# Designing a helical minibinder against MsrB

A tryptophan on a loop of the target, joined by the sulfur of a cysteine from one of its strands, gives this site its character. The target is the peptide methionine sulfoxide reductase MsrB from Herminiimonas arsenicoxydans, and our binder is a helical protein of 86 residues.

Target sequence: MTEKVIKTDAEWRAMLDDEEYDVTRHAATEAPFSGRYWDHHEHGIYTCVCCNTPLFASDAKFDSGCGWPSYFTALNPDNVKEKIDRAYGMIRTEVICNVCDAHLGHVFNDGPPPTGLRYCINSASLRFDATPDLNES

Starting binder sequence: QSLHDAMLEVGDMMLASAQSEGQKGLVSGLMMQVTYLLQQFEKPKFDKAKVLKALKQLIKAIKRKRPRGARRFVRKLRRIHRRVAA

The predicted pose of the binder on its target:
Amino acid sequence: MTEKVIKTDAEWRAMLDDEEYDVTRHAATEAPFSGRYWDHHEHGIYTCVCCNTPLFASDAKFDSGCGWPSYFTALNPDNVKEKIDRAYGMIRTEVICNVCDAHLGHVFNDGPPPTGLRYCINSASLRFDATPDLNES
Amino acid sequence: QSLHDAMLEVGDMMLASAQSEGQKGLVSGLMMQVTYLLQQFEKPKFDKAKVLKALKQLIKAIKRKRPRGARRFVRKLRRIHRRVAA
Repeated sequence: MTEKVIKTDAEWRAMLDDEEYDVTRHAATEAPFSGRYWDHHEHGIYTCVCCNTPLFASDAKFDSGCGWPSYFTALNPDNVKEKIDRAYGMIRTEVICNVCDAHLGHVFNDGPPPTGLRYCINSASLRFDATPDLNES
Repeated sequence: QSLHDAMLEVGDMMLASAQSEGQKGLVSGLMMQVTYLLQQFEKPKFDKAKVLKALKQLIKAIKRKRPRGARRFVRKLRRIHRRVAA
């Protein structure tokens, strides 16, 4: 069972900066090549900016050239959900944090092996934890 | 024609020209960039420098990926770029 994180709009606005809020709560798209993670190559885990749920691992990150951080798989499929997005007459698959319903980005089928998938994620929806060995003190 | 409607027309043309699953994949992979621009052109004011850079990057991506109709899309995007730069 996934426990949900439910907050009011005012609570989200208080804890997120303007871009984080616009992206995660209103599905804005950040400018290409502007975010903190499109050219980021450290080893670790990318978590939801809203609820800190682990979403993507650096091991799945690749350089897509599109201007957003890209991953060929989610860390845990139960932590994301997918929804059909019909905005602007397009049919795309939206990727959403399954814990707090934050908009993350979209997934496309033009990605590399092994999955053929490209999770194209807004940096503004993510934070990064560079601590892969939890047994170190 | 507004910048938003011009950009929507390009997005529509790209989607309409994609007949095979392979072409749909190529075009789909460009739709984040198209959506960013559409969202900017919905605003009464947008960051001109960011939009001009995004237009150049979209043109570059189209020229590299070569979706069906790429020359026509590039031509229309160059017109949009000139309108923003003016």

That tryptophan is Trp68 and the cysteine is Cys120, and the binder's second helix lies against both. Other target loops offer the stretch from Ala27 to Phe33 and the pair Tyr88 and Met90.

Every structure and outcome we discuss is a computational prediction, untested at the bench. Mutations always belong to the binder, and each design is made from, and compared with, the best one so far, which we call the template.

## The second helix and the surrounding loops

We begin with T35Y, Y36V and Q57M together, a design that scores far below the starting template. In the template, Thr35 of the second helix hydrogen-bonds to target Arg92, and its neighbor Tyr36 lies along target Thr29, Glu30, Ala31 and Pro32. Gln57, on the third helix, touches target Phe33. The mutant has no reliable predicted placement, so we cannot read its contacts or single out one mutation.

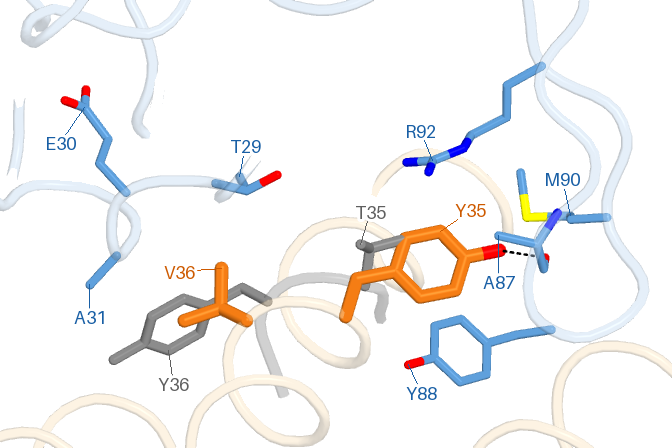
Y36V and T35Y near target Thr29, Glu30, Ala31, Tyr88 and Arg92, with old side chains in gray, new ones in orange and target residues in blue. The close-ups each come from a single predicted structure, whose polar contacts are dashed; the text follows the consensus of the predictions, so the two can differ.

Q33H scores above the template. Binder Gln33, on the second helix, rests against target Trp68 and hydrogen-bonds to the backbone of Cys66. Histidine preserves both interactions and also reaches target Pro32. A flat ring with polar nitrogens plausibly suits a spot that offers both ring surfaces and exposed backbone. His33 goes into the template.

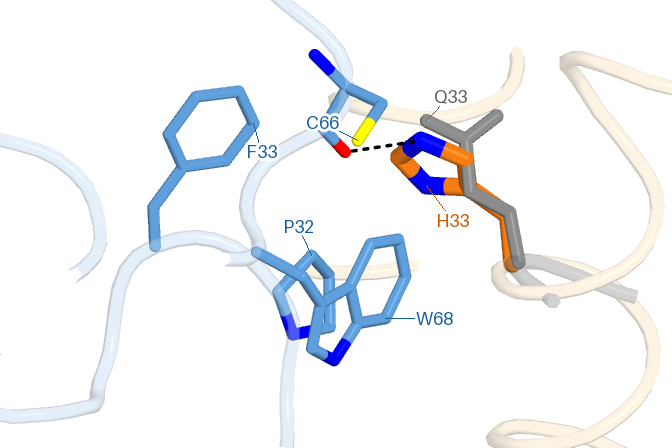
Q33H with target Pro32, Phe33, Cys66 and Trp68.

G29E, one helical turn earlier, is inferior by the score. Binder Gly29 only grazes target Asp110 and Arg118. Glutamate makes contact with target Cys66, and binder Ser28 gains one with Phe108, but binder Met32 loses target Thr29. Placing a negative charge near Asp110 may be costly, though the positive Arg118 nearby makes that reading uncertain. We keep glycine.

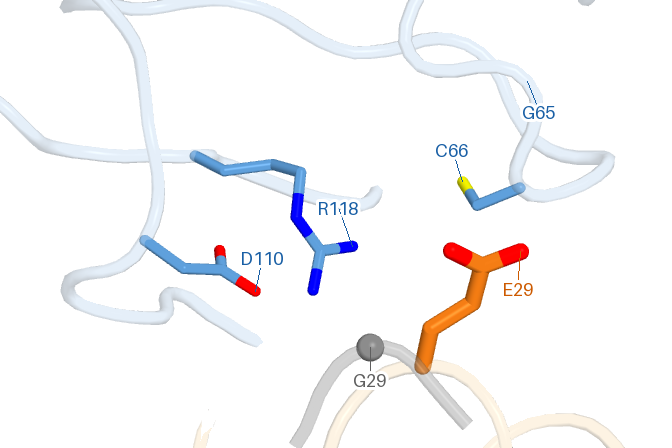
G29E with target Gly65, Cys66, Asp110 and Arg118.

With H33R, the design falls far below the template. Arginine still lies against target Trp68 and hydrogen-bonds to the backbone of both Gly65 and Cys66, but it gives up Pro32. So an extra hydrogen bond is no guarantee of a better design. The long, charged chain may fit less well than a compact ring, although the contacts hardly account for so large a drop.

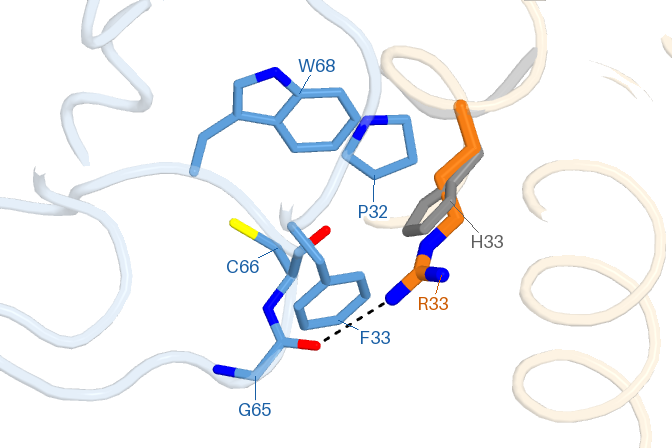
H33R with target Pro32, Gly65, Cys66 and Trp68.

Q39I also scores far below the template. Farther along the second helix, binder Gln39 touches target Ala28 and hydrogen-bonds to the backbone of Ala27 and Thr29. Isoleucine's side chain cannot form those bonds, and the prediction no longer settles on a dependable complex. The likely lesson is that this exposed backbone needs a polar partner.

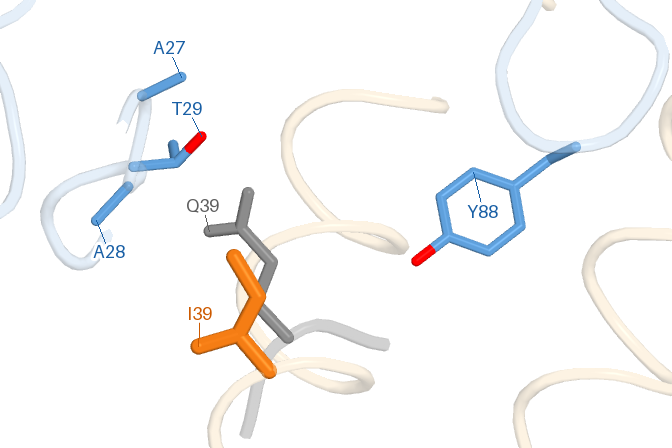
Q39I with target Ala27, Ala28, Thr29 and Tyr88.

## The Trp68 pocket and the Tyr88–Met90 loop

Combining H4F, L8F and M32W gives a design that is superior by the score. On the first helix, Phe4 packs against target Tyr88, which His4 only brushed, and Phe8 takes over leucine's contact with the same ring. On the second helix, Met32 was reaching into a pocket lined by target Trp68, Phe108 and Cys120. Tryptophan retains these, adds Thr29, Gly105, His106, Ile121 and Asn122, and hydrogen-bonds to His106.

Binder Ser28 also picks up target Phe108 and Arg118, and binder Gln39 picks up Tyr88. The fuller pocket is an appealing explanation, but this design cannot apportion the credit. All three mutations are carried forward.

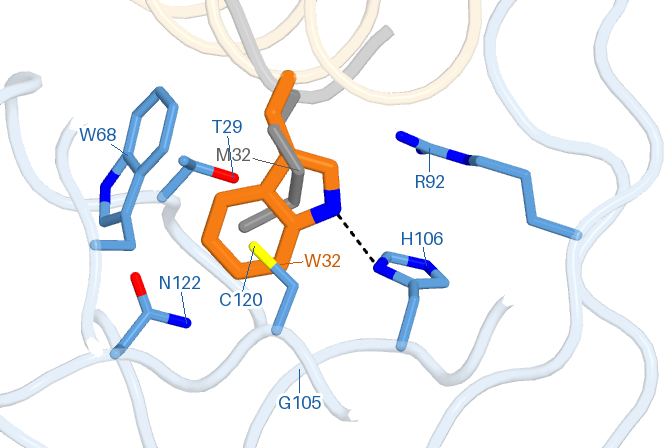
M32W with target Thr29, Trp68, Gly105, His106, Cys120 and Asn122.

W32L, on its own, scores far below this new template. Leucine holds on to target Trp68, Phe108 and Cys120, but loses the rest of the pocket and the hydrogen bond to His106. Here position 32 is isolated, and being hydrophobic is evidently not enough. The indole probably matters for both its breadth and its ring NH.

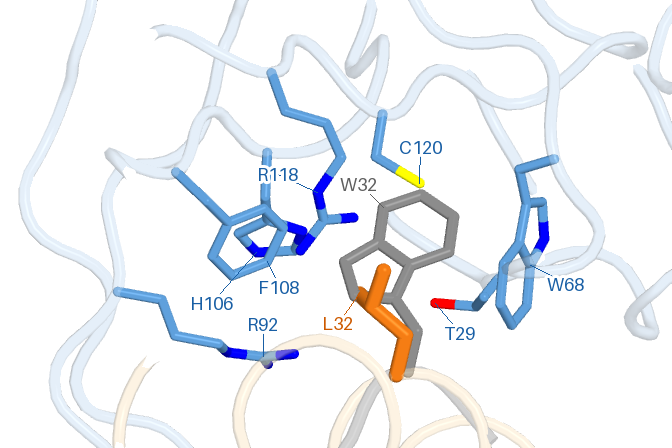
W32L with target Thr29, Trp68, His106, Phe108 and Cys120.

Next door, M31Q scores above the template. Binder Met31 leans on target Met90, and glutamine does the same. The shifts are elsewhere: binder Val34 gains Met90, Ser28 bonds to target Arg118 through its backbone instead of its side chain, and Trp32 packs less against His106 while keeping the hydrogen bond. A neutral amide may suit this pocket rim, but the contacts offer no clear reason for the gain. The template now includes Gln31.

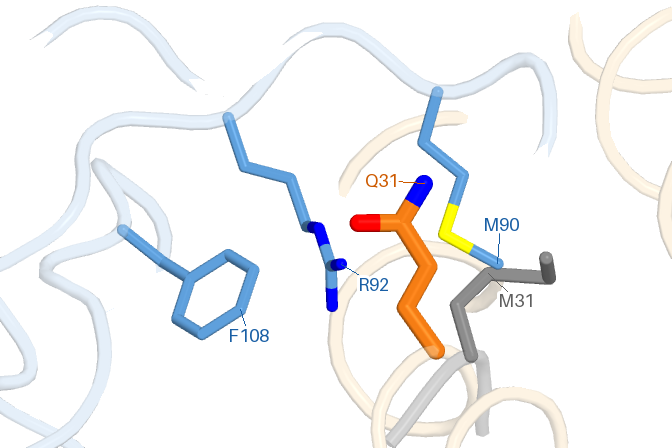
M31Q with target Met90, Arg92 and Phe108.

Q57E scores about level with the template. On the third helix, glutamate touches target Phe33 just as glutamine does. The two have nearly the same shape, and this contact seems indifferent to the added charge. Gln57 stays.

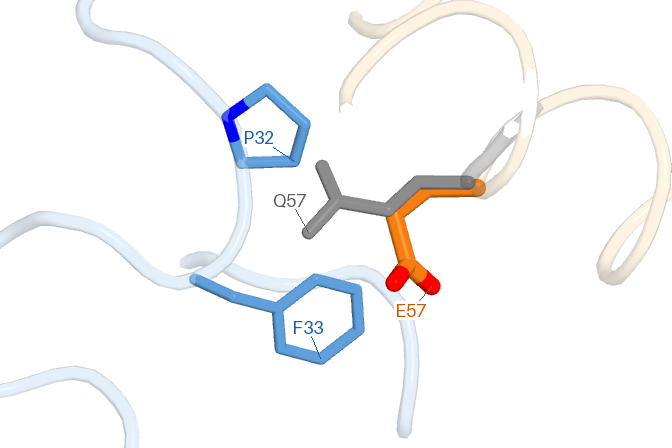
Q57E with target Pro32 and Phe33.

The combination of W32Y, L38V and Q39M is far inferior by the score. It puts a smaller ring in the Trp68 pocket, shortens the leucine that lies on target Tyr88, and removes the amide that bonds to the backbone of Ala27 and Thr29. No trustworthy arrangement of the two proteins emerges. Positions 32 and 39 have each proved sensitive alone, so either could be involved, and valine's part is unknown.

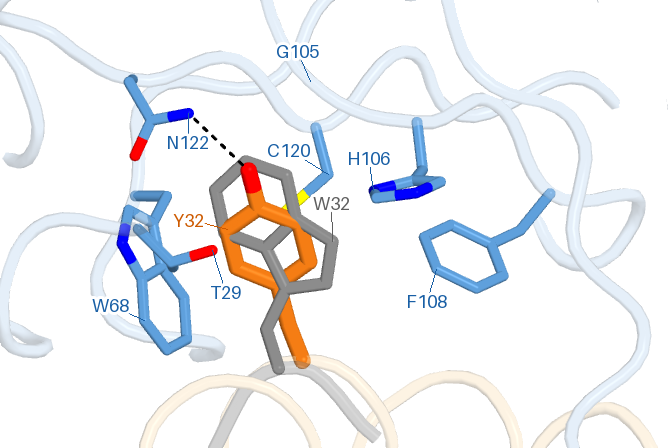
W32Y with target Thr29, Trp68, His106, Phe108 and Cys120.

E42M leaves the score essentially unchanged. Binder Glu42, late in the second helix, both packs against target Tyr88 and hydrogen-bonds to it. Methionine keeps only the packing; binder Gln39 now supplies a hydrogen bond to Tyr88, while Phe4 loses touch with it. Glutamate's bond appears replaceable, but with nothing gained we retain Glu42.

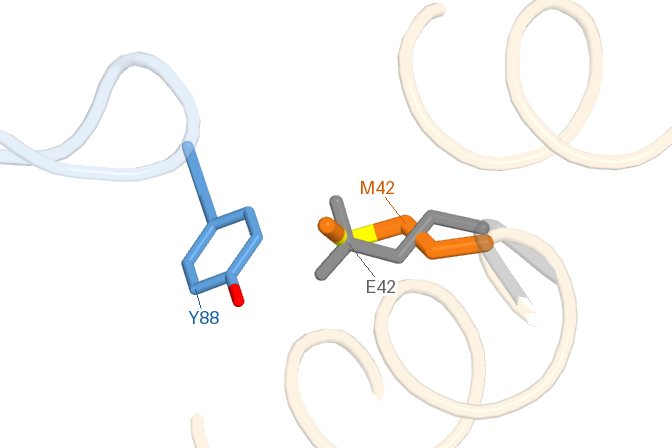
E42M with target Tyr88.

Together, L15R, Y36N and E42Q land far below the template. Leu15, on the first helix, had been touching target Met90, Tyr36 covering Thr29 through Pro32, and Glu42 bonding to Tyr88. The mutant cannot be placed on the target with confidence. Since position 42 tolerates methionine, suspicion leans toward the lost ring at 36 or the new charge at 15, without deciding between them.

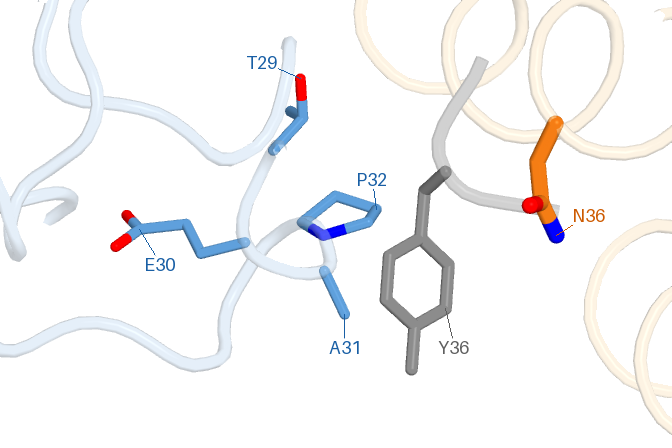
Y36N with target Thr29, Glu30, Ala31 and Pro32.

F8R, L15Q and G29P, taken together, score on a par with the template. Arginine replaces phenylalanine against target Tyr88 and adds a hydrogen bond to that residue's backbone. Glutamine keeps leucine's contact with Met90. Proline, like glycine, only skims target Cys66, Asp110 and Arg118, while binder Ser28 loses Phe108. These first-helix positions seem to accept polar chains long enough to pack, though gains and losses could be cancelling. The template is unchanged.

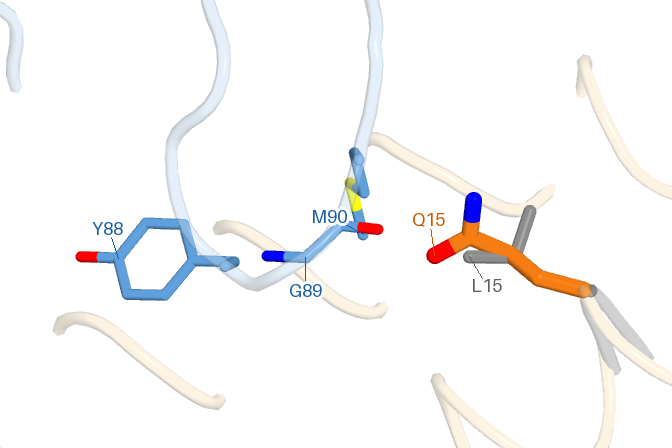
L15Q with target Tyr88, Gly89 and Met90.

## Around Cys66, Pro32 and Arg92

H33V scores below the template. Valine still touches target Trp68, but loses both Pro32 and the hydrogen bond to the Cys66 backbone. Elsewhere, binder Gln31 gains target Arg92, Trp32 packs against His106 again, and Ser28 returns to a side-chain bond with Arg118. Of the four residues tried at 33, only histidine combines Pro32, Trp68 and the backbone bond, which may be why it is preferred.

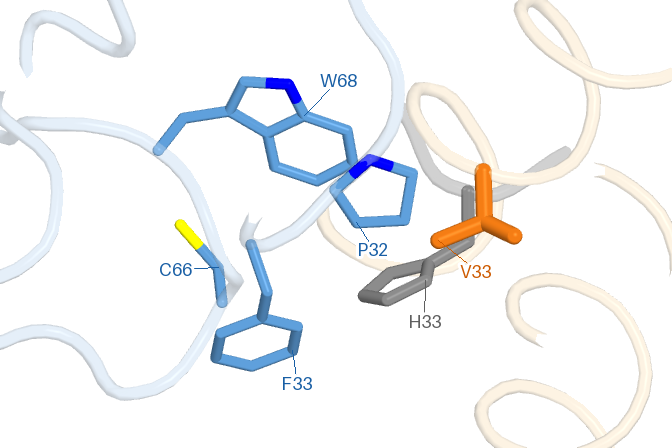
H33V with target Pro32, Phe33, Cys66 and Trp68.

With G29L, Q57K and L58F, the score hardly moves. Leucine at 29 reaches target Cys66, and lysine at 57 maintains the contact with Phe33. Position 58, on the third helix, makes no consistent target contact as either residue. Binder Ser28, Gln31 and Trp32 shift just as they do with H33V, so those shifts alone say little about the outcome. Position 29 appears to have room for a side chain, suggesting that glutamate's trouble is more charge than size. We adopt none of the three.

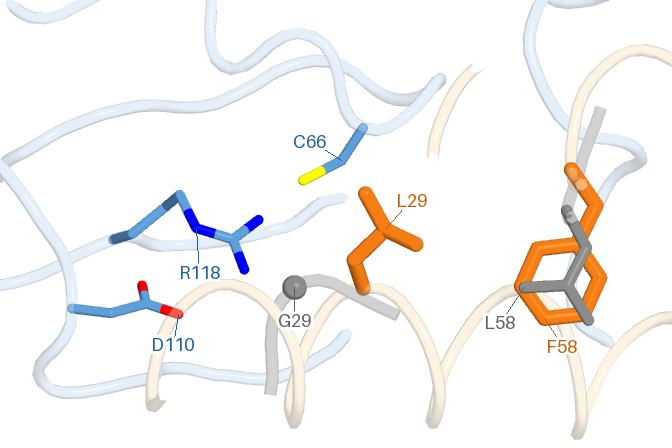
G29L and L58F, with target Cys66, Asp110 and Arg118.

Y36S is far inferior to the template by the score. Where binder Tyr36 spans target Thr29, Glu30, Ala31 and Pro32, serine reaches only Thr29. The same small shifts recur at binder positions 28, 31 and 32. Serine has a hydroxyl too, so the likely loss is the broad ring that covers this loop. That also fits the earlier combinations containing valine or asparagine here.

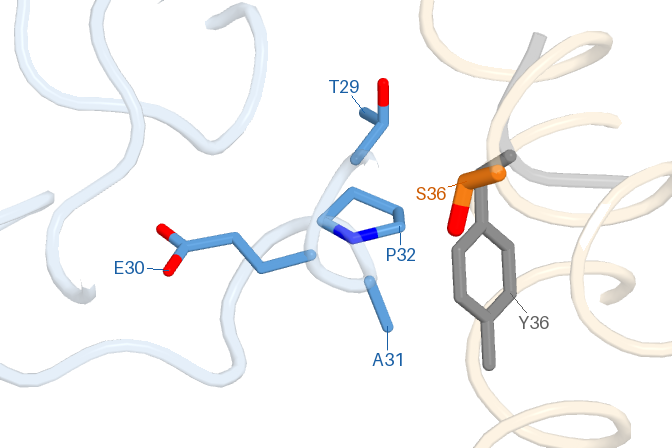
Y36S with target Thr29, Glu30, Ala31 and Pro32.

Q31R comes in below the template. Arginine keeps glutamine's contact with target Met90 and extends to target Arg92, with the familiar adjustments at binder Ser28 and Trp32. That new contact brings two positive side chains together, and repulsion is a reasonable guess at the cost. Both neutral residues tried here avoid that problem, and we stay with glutamine.

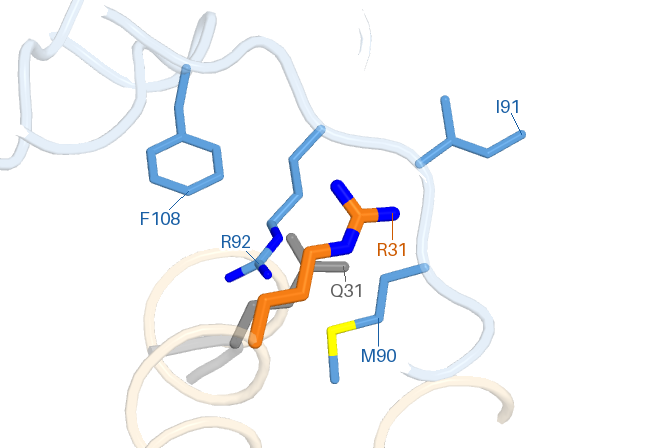
Q31R with target Met90, Ile91, Arg92 and Phe108.

A design carrying Y36F, L38I and A54I scores far below the template. Each new side chain keeps its predecessor's target partners: Phe36 covers Thr29 through Pro32, Ile38 touches Tyr88, and Ile54, on the third helix, touches Pro32. Binder Trp32 and His33 gain packing on His106 and Cys66, respectively. However, binder Phe4 loses Tyr88, Ser28 loses Phe108, and Gln31 loses Met90. The branched isoleucines may nudge the helices out of position, or tyrosine's hydroxyl may matter; we cannot separate these possibilities.

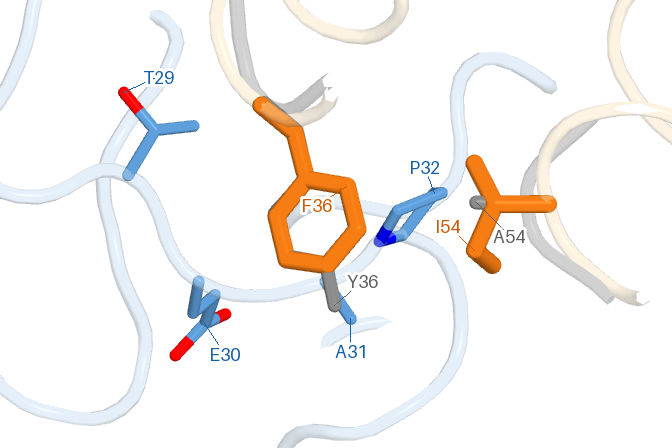
Y36F and A54I with target Thr29, Glu30, Ala31 and Pro32.

## The whole interface

The best design overall is the template that emerged from M31Q. It carries H4F, L8F, M31Q, M32W and Q33H, scores far above the starting binder, and has a confidently predicted interface.

Final binder sequence: QSLFDAMFEVGDMMLASAQSEGQKGLVSGLQWHVTYLLQQFEKPKFDKAKVLKALKQLIKAIKRKRPRGARRFVRKLRRIHRRVAA

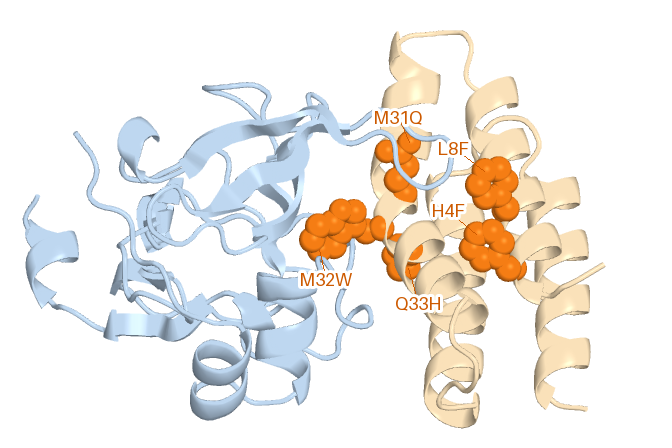
The final complex, with the target in pale blue, the binder in pale orange and side chains that differ from the start as orange spheres.

So what does this target want? The predictions favor an interface carried by four positions on the binder's second helix. At 32, they favor tryptophan, filling the pocket by target Trp68, Phe108 and Cys120 and bonding to His106. At 33, they favor histidine, touching Pro32 and Trp68 while bonding to the Cys66 backbone. Position 36 does best with tyrosine spread across Thr29 through Pro32, and 39 with glutamine bonding to the backbone of Ala27 and Thr29.

Around that core, the models prefer neutral, polar glutamine at 31, beside target Met90. Binder Phe4, Phe8, Leu38 and Glu42 surround target Tyr88, and Thr35 bonds to Arg92, though most of these were never varied alone. Positions 42 and 57 look tolerant, as do 8 and 15 on the weaker evidence of a combined design.

The predictions argue against shrinking the side chains at 32 or 36, replacing the amide at 39 with a hydrophobic group, placing arginine at 31 or 33, valine at 33, or glutamate at 29. Above all, they favor side chains that cover the target's nonpolar surfaces while still giving its exposed backbone a hydrogen-bonding partner.